The target is a bacterial PIN domain-containing protein.

Target sequence: MRLLLDTHVVLWTLDDSPRLGTRARELMTARGAECFVSAVSFWEIAIKAGLRRKDFRVDADRLIEACLAAGLRLLPFAPAHAIRVARLPRHHADPFDRALVAQALVEPLTLLTRDAKLAPYGSVVRVA

Starting binder sequence: SYAGLSKKEQEEFKKYFHRIYKNAYRMRLKRLQNEAAGASPEGKKEIAKLYEEAKALLIKLMAQ

Folding the sequences together gives this model.
Amino acid sequence: MRLLLDTHVVLWTLDDSPRLGTRARELMTARGAECFVSAVSFWEIAIKAGLRRKDFRVDADRLIEACLAAGLRLLPFAPAHAIRVARLPRHHADPFDRALVAQALVEPLTLLTRDAKLAPYGSVVRVA
Amino acid sequence: SYAGLSKKEQEEFKKYFHRIYKNAYRMRLKRLQNEAAGASPEGKKEIAKLYEEAKALLIKLMAQ
Repeated sequence: MRLLLDTHVVLWTLDDSPRLGTRARELMTARGAECFVSAVSFWEIAIKAGLRRKDFRVDADRLIEACLAAGLRLLPFAPAHAIRVARLPRHHADPFDRALVAQALVEPLTLLTRDAKLAPYGSVVRVA
Repeated sequence: SYAGLSKKEQEEFKKYFHRIYKNAYRMRLKRLQNEAAGASPEGKKEIAKLYEEAKALLIKLMAQ
């Protein structure tokens, strides 16, 4: 299964958080599973860390290094992904989530998320 | 890399990344373990090499 991890799933994986449920862990560690992390997720982290705390910053280079150490693969954001965003139905999703759904549709990948609000995008989204 | 942070803040940042690096290598080991279960003899040999490399890095981190 070729999985695109949403931003929270990435952070929960690195934190070994109980918020990453058993089913998501099984999907991510299954034989032949390929797990991708988008450039969009690192951008989202950088923006939200900067907005929330002046005295705390997420070191994006170290987060990327940790993702690679876990065996996750990096996915750049390309013009084809951007063009696809414009065609997405308007289900209640933020711009970062829309970019991830678009990437999953174009590659193709399955977007792994806990956010049930993304389920209307169809089988491209796996809520776990 | 965190110029302007207090010594307490710098230390908490170091602890955070030390923890996430350990978790990353534990995840790597789990994935390699599962890949090995269905691999050919040649694939198992390559996976074993990768597994020992990741394990050595995890042991190094745990000794810190």

Every structure and binding effect described here is computed, not measured.

The first variant takes the starting binder as its template and puts tyrosine in place of Ser1, glutamine in place of Tyr21 and aspartate in place of Ala37. Only Tyr21 has substantial contacts, lying against target Arg62, Glu65 and Ala66 and hydrogen-bonding to Glu65. In this variant, the predicted hold on the target is weaker. Gln21 only grazes that target helix, so lost ring packing may contribute.

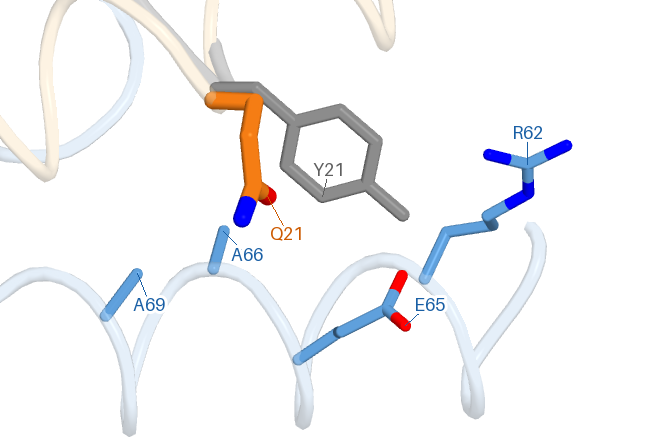
Glutamine (orange) in place of Tyr21 (gray), with target Arg62, Glu65, Ala66 and Ala69 (blue). Each close-up shows one of several predicted models, with close polar atoms joined by dashes; the text goes by what most predictions agree on, which may be fewer bonds.

Phenylalanine goes in place of Met27, which sits among target Thr13, Met28, Thr29 and Ala70. The substitution improves predicted affinity, and this variant becomes the template. Phe27 keeps the same neighbours, suggesting that a rigid ring fills this largely nonpolar site better than a flexible chain.

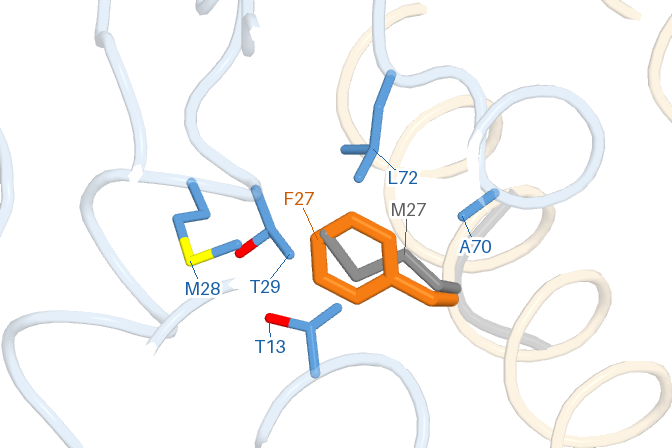
Phenylalanine in place of Met27, with target Thr13, Met28, Thr29 and Ala70.

Next come histidine in place of Phe17, threonine in place of Asn23 and glutamate in place of Asn34. Phe17 touches target Asp59, Arg62 and Leu63; Asn23 hydrogen-bonds to the target backbone at Leu14 and Asp15, and Asn34 at Thr29. With these included, the binder is expected to underperform the template. His17 and Glu34 find new backbone bonds, but those of both asparagines vanish, which may outweigh the gains.

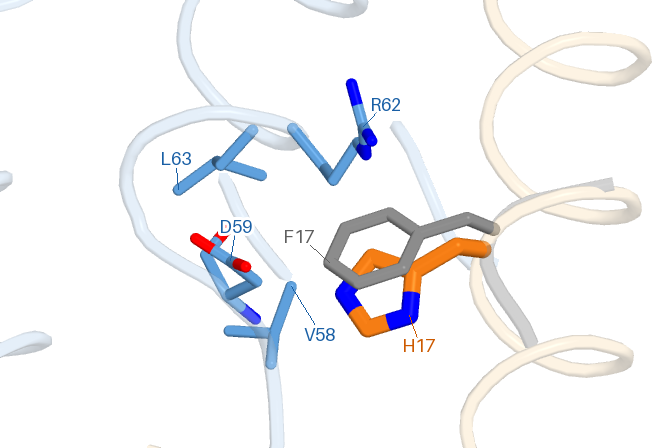
Histidine in place of Phe17, with target Val58, Asp59, Arg62 and Leu63.

The binder takes tyrosine in place of Ser1, glutamate in place of Arg31 and tryptophan in place of Gly38. Binder Arg31 hydrogen-bonds to the backbone of target Met28, Ala33 and Gly71, while the Gly38 backbone bonds to the target's own Arg31. The set likely makes a much looser binder. Glu31 loses those bonds and may be repelled by backbone carbonyls, though bulky Trp38, now against target Arg31, could share the blame.

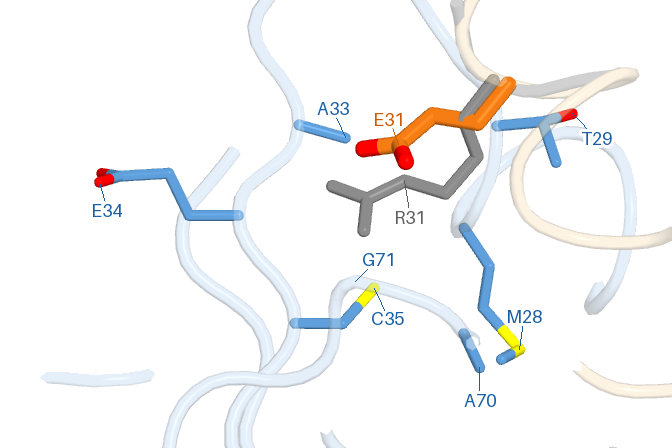
Glutamate in place of binder Arg31, with target Met28, Thr29, Ala33 and Gly71.

This variant has phenylalanine in place of Tyr16, glutamine in place of Phe17 and histidine in place of Phe27. Tyr16 skims target Asp15, while the two phenylalanines occupy the sites by target Leu63 and Met28. The modelled hold on the target is far weaker. Gln17 retains only target Arg62, and His27 loses target Thr29. Making two hydrophobic contacts polar is a plausible cause.

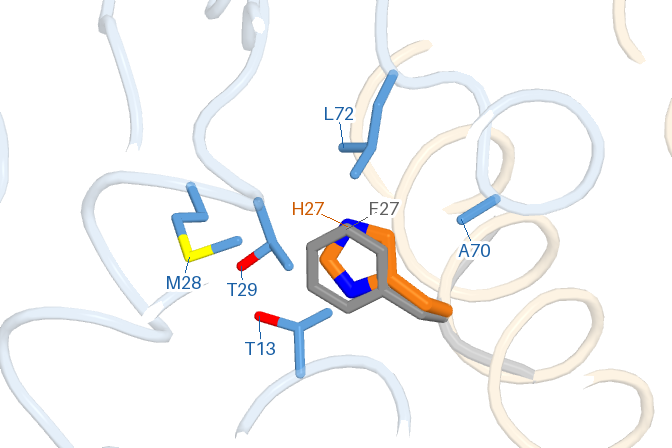
Histidine in place of Phe27, with target Thr13, Met28, Thr29 and Ala70.

Isoleucine in place of Phe27 changes only the residue amid target Thr13, Met28, Thr29 and Ala70. It weakens predicted affinity. Ile27 reaches just Thr13 and Ala70, so hydrophobicity without the ring's reach seems insufficient.

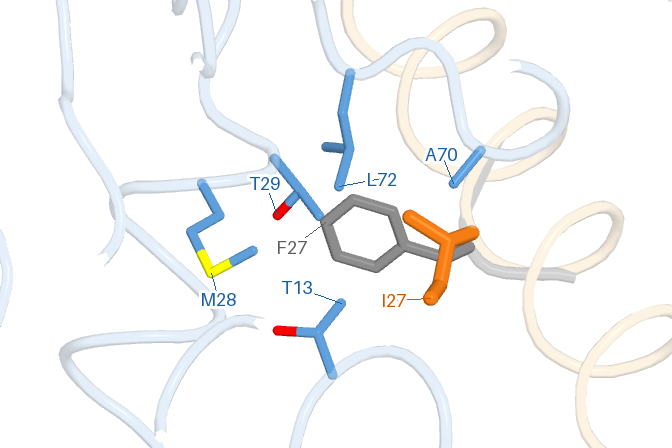
Isoleucine in place of Phe27, with target Thr13, Met28, Thr29 and Ala70.

Aspartate goes in place of Tyr21, the ring on target Arg62, Glu65 and Ala66. With it, the binder is expected to track the template closely. Asp21 forms a salt bridge with Arg62, which may offset the lost packing. The template keeps tyrosine.

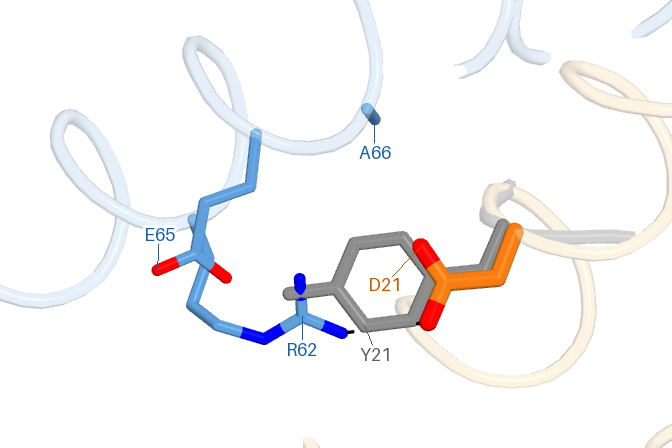
Aspartate in place of Tyr21, with target Arg62, Glu65 and Ala66.

Phenylalanine in place of Tyr2 accompanies valine in place of Tyr21 and serine in place of Glu35. Tyr2 is peripheral, Tyr21 covers the helix around target Glu65, and Glu35 rests on target Arg31 and bonds to the target's Gly32 backbone. The result is predicted to be a much looser binder. Val21 and Ser35 hardly reach the target, so shortening both probably strips two contact patches without compensation.

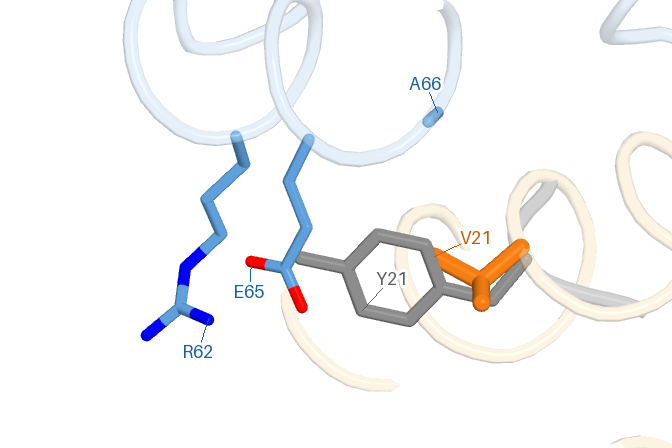
Valine in place of Tyr21, with target Arg62, Glu65 and Ala66.

Methionine goes in place of Asn23, which bonds to the backbone of target Leu14 and Asp15 and leans on target Asp16. In this variant, the computed hold is far weaker. Met23 keeps only the Asp16 contact, pointing to the amide's hydrogen bonds as this position's main contribution.

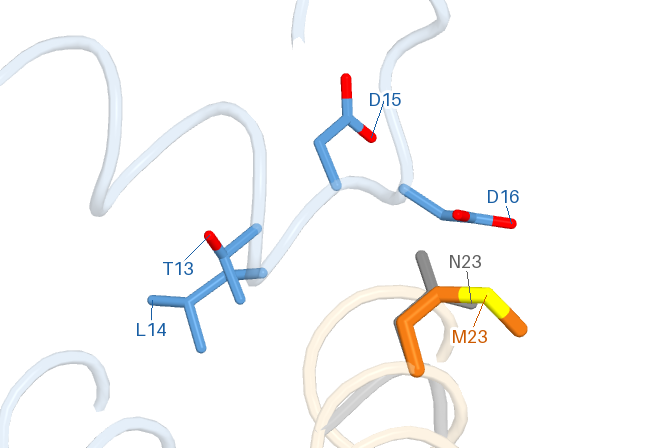
Methionine in place of Asn23, with target Leu14, Asp15 and Asp16.

The next substitutions are aspartate in place of Ser1, threonine in place of Leu5 and lysine in place of Tyr21. The two loop residues brush the target, while Tyr21 hydrogen-bonds to target Glu65. The set leaves predicted affinity about as it is, and the template stands. Lys21 makes a salt bridge with Glu65. With target Arg62 also nearby, either charge can apparently find a partner here.

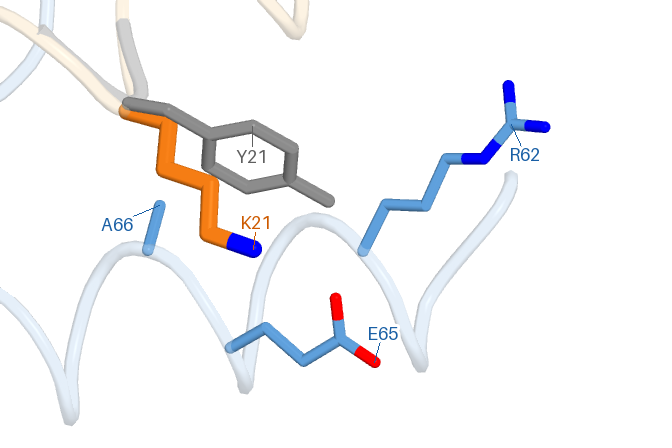
Lysine in place of Tyr21, with target Arg62, Glu65 and Ala66.

Threonine goes in place of Ser1, methionine in place of Ile20 and arginine in place of Glu35. Ile20 lies against target Leu14 and Ala66, and Glu35 against target Arg31 and Gly32. Carrying these, the binder is expected to fall short of the template. Met20 loses Ala66, and Arg35 loses the backbone bond, perhaps repelled by target Arg31. Either loss could matter.

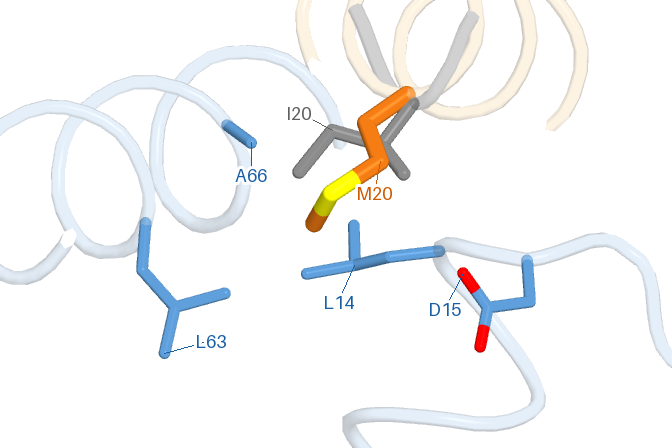
Methionine in place of Ile20, with target Leu14, Asp15, Leu63 and Ala66.

The binder now takes aspartate in place of Lys14, tyrosine in place of Phe17 and alanine in place of Arg31. Lys14 has no lasting contact, Phe17 meets target Asp59, Arg62 and Leu63, and binder Arg31 bonds to the target backbone. The combination is predicted to make a tighter binder and becomes the template. Tyr17 keeps the ring's packing and adds hydrogen bonds to the backbone of target Arg57 and Asp59, while binder Tyr16 gains one to target Asp15. These gains plausibly outweigh the bonds that Ala31 cannot make.

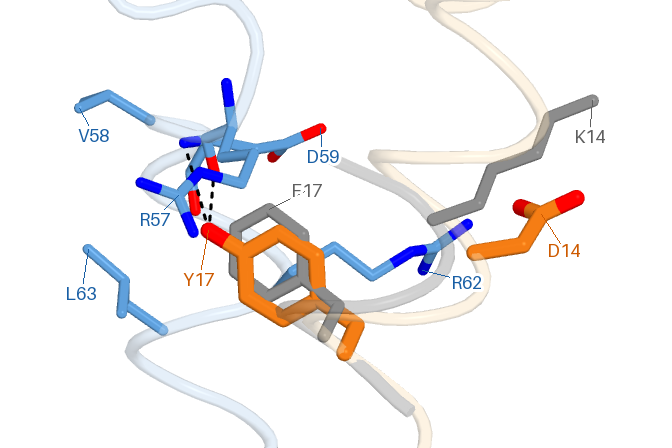
Tyrosine in place of Phe17 and aspartate in place of Lys14, with target Arg57, Asp59, Arg62 and Leu63.

Threonine goes in place of Phe27, which spans target Thr13, Met28, Thr29 and Ala70. The predicted hold is far weaker. This variant cannot be placed reliably on the target, so its contacts offer no explanation; a small polar side chain presumably leaves the site underfilled.

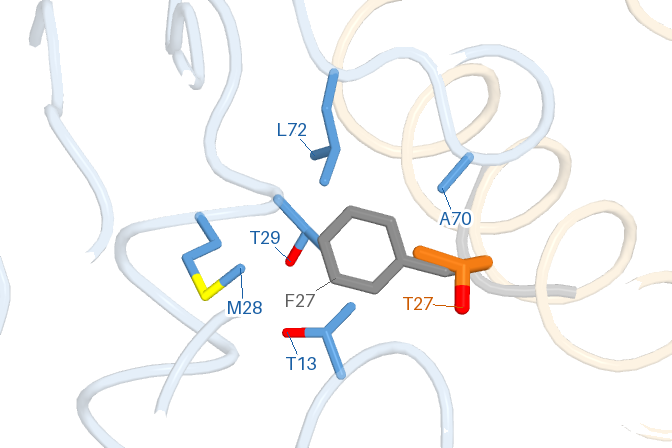
Threonine in place of Phe27, overlaid on the template's pose, with target Thr13, Met28, Thr29 and Ala70.

Methionine in place of Phe13 comes with asparagine in place of Arg28 and arginine in place of Ala31. Phe13 touches target Phe56, Arg57, Asp59 and Arg62, Arg28 touches target Ala69 and Ala70, and Ala31 grazes target Thr29. Predicted affinity stays about level, and the template is retained. Met13 keeps only Phe56, Asn28 bonds to the Ala69 backbone, and the restored arginine makes only glancing contact. Gains and losses may cancel.

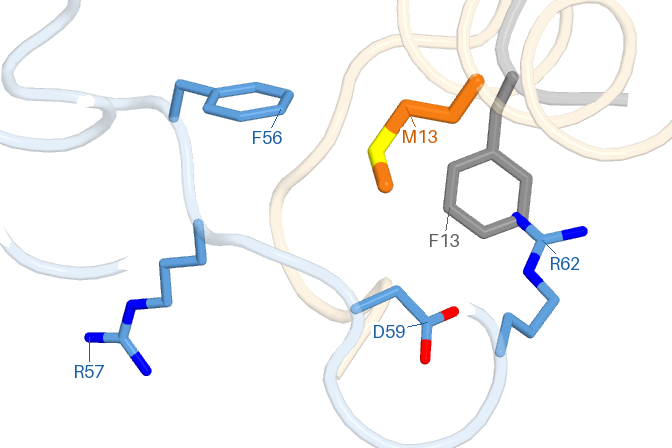
Methionine in place of Phe13, with target Phe56, Arg57, Asp59 and Arg62.

Another variant puts aspartate in place of Glu12, arginine in place of Ala31 and valine in place of Glu35. The old residues meet the target at Phe56, at Thr29 (faintly), and at Arg31 and Gly32, respectively. With these included, the binder is expected to underperform the template. Asp12 keeps its contact and binder Arg31 regains backbone bonds, but Val35 loses the Gly32 bond, making it the likeliest cause.

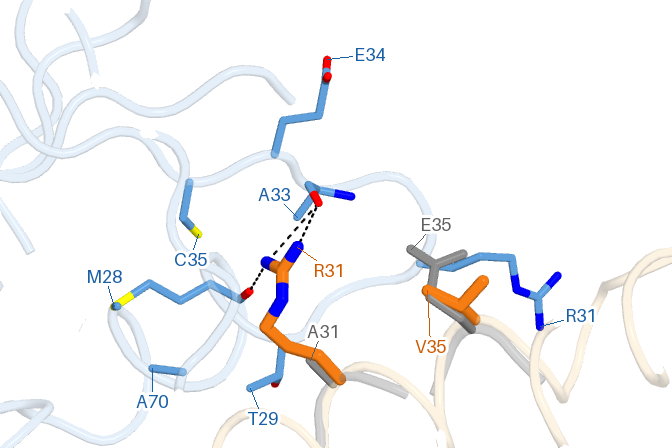
Arginine in place of Ala31 and valine in place of Glu35, with target Met28, Thr29, Arg31 and Ala33.

Tyrosine goes in place of Phe13, phenylalanine in place of Tyr21 and lysine in place of Glu52. Phe13 lies by the target's Asp59 loop, Tyr21 meets target Glu65 and Ala66, and Glu52 has no steady contact. Together these likely make a tighter binder, which becomes the template. Tyr13 packs less widely but hydrogen-bonds to Asp59, while Phe21 trades its hydrogen bond for packing across target Arg62, Glu65, Ala66 and Ala69. Either could account for the gain.

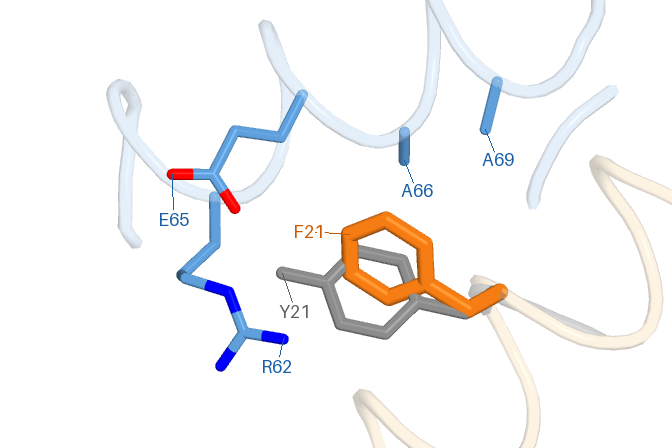
Phenylalanine in place of Tyr21, with target Arg62, Glu65, Ala66 and Ala69.

This template is the best design overall, predicted to bind far better than the start. It carries forward Tyr13, Asp14, Tyr17, Phe21, Phe27, Ala31 and Lys52.

Final binder sequence: SYAGLSKKEQEEYDKYYHRIFKNAYRFRLKALQNEAAGASPEGKKEIAKLYKEAKALLIKLMAQ

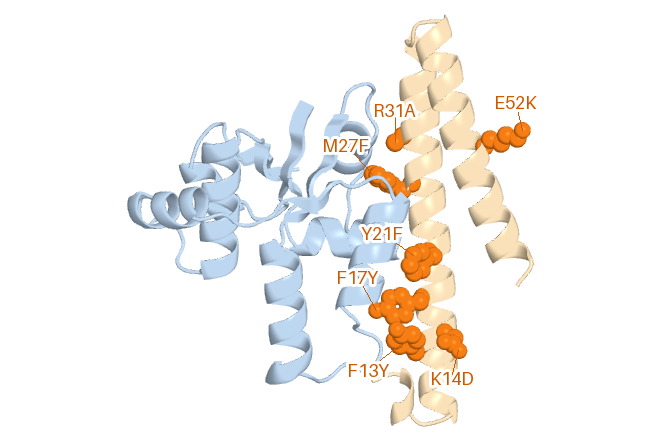
The final complex, with the target pale blue, the binder pale orange and side chains that differ from the start as orange spheres.

The predictions favor a binder whose first helix combines aromatic packing with hydrogen bonds to the target's backbone. Single substitutions give the clearest evidence: phenylalanine at binder position 27, rather than methionine, isoleucine or threonine, and asparagine at 23, rather than methionine. Combined substitutions suggest tyrosine at 17 and perhaps 13, isoleucine at 20 and glutamate at 35. Position 21 suits an aromatic ring and tolerates a charge that pairs with target Arg62 or Glu65, while position 31 can do without arginine. With the same caution about combined changes, the predictions favor avoiding glutamine or valine at 21, histidine or glutamine at 17, histidine at 27, glutamate at 31 and any loss of Glu35.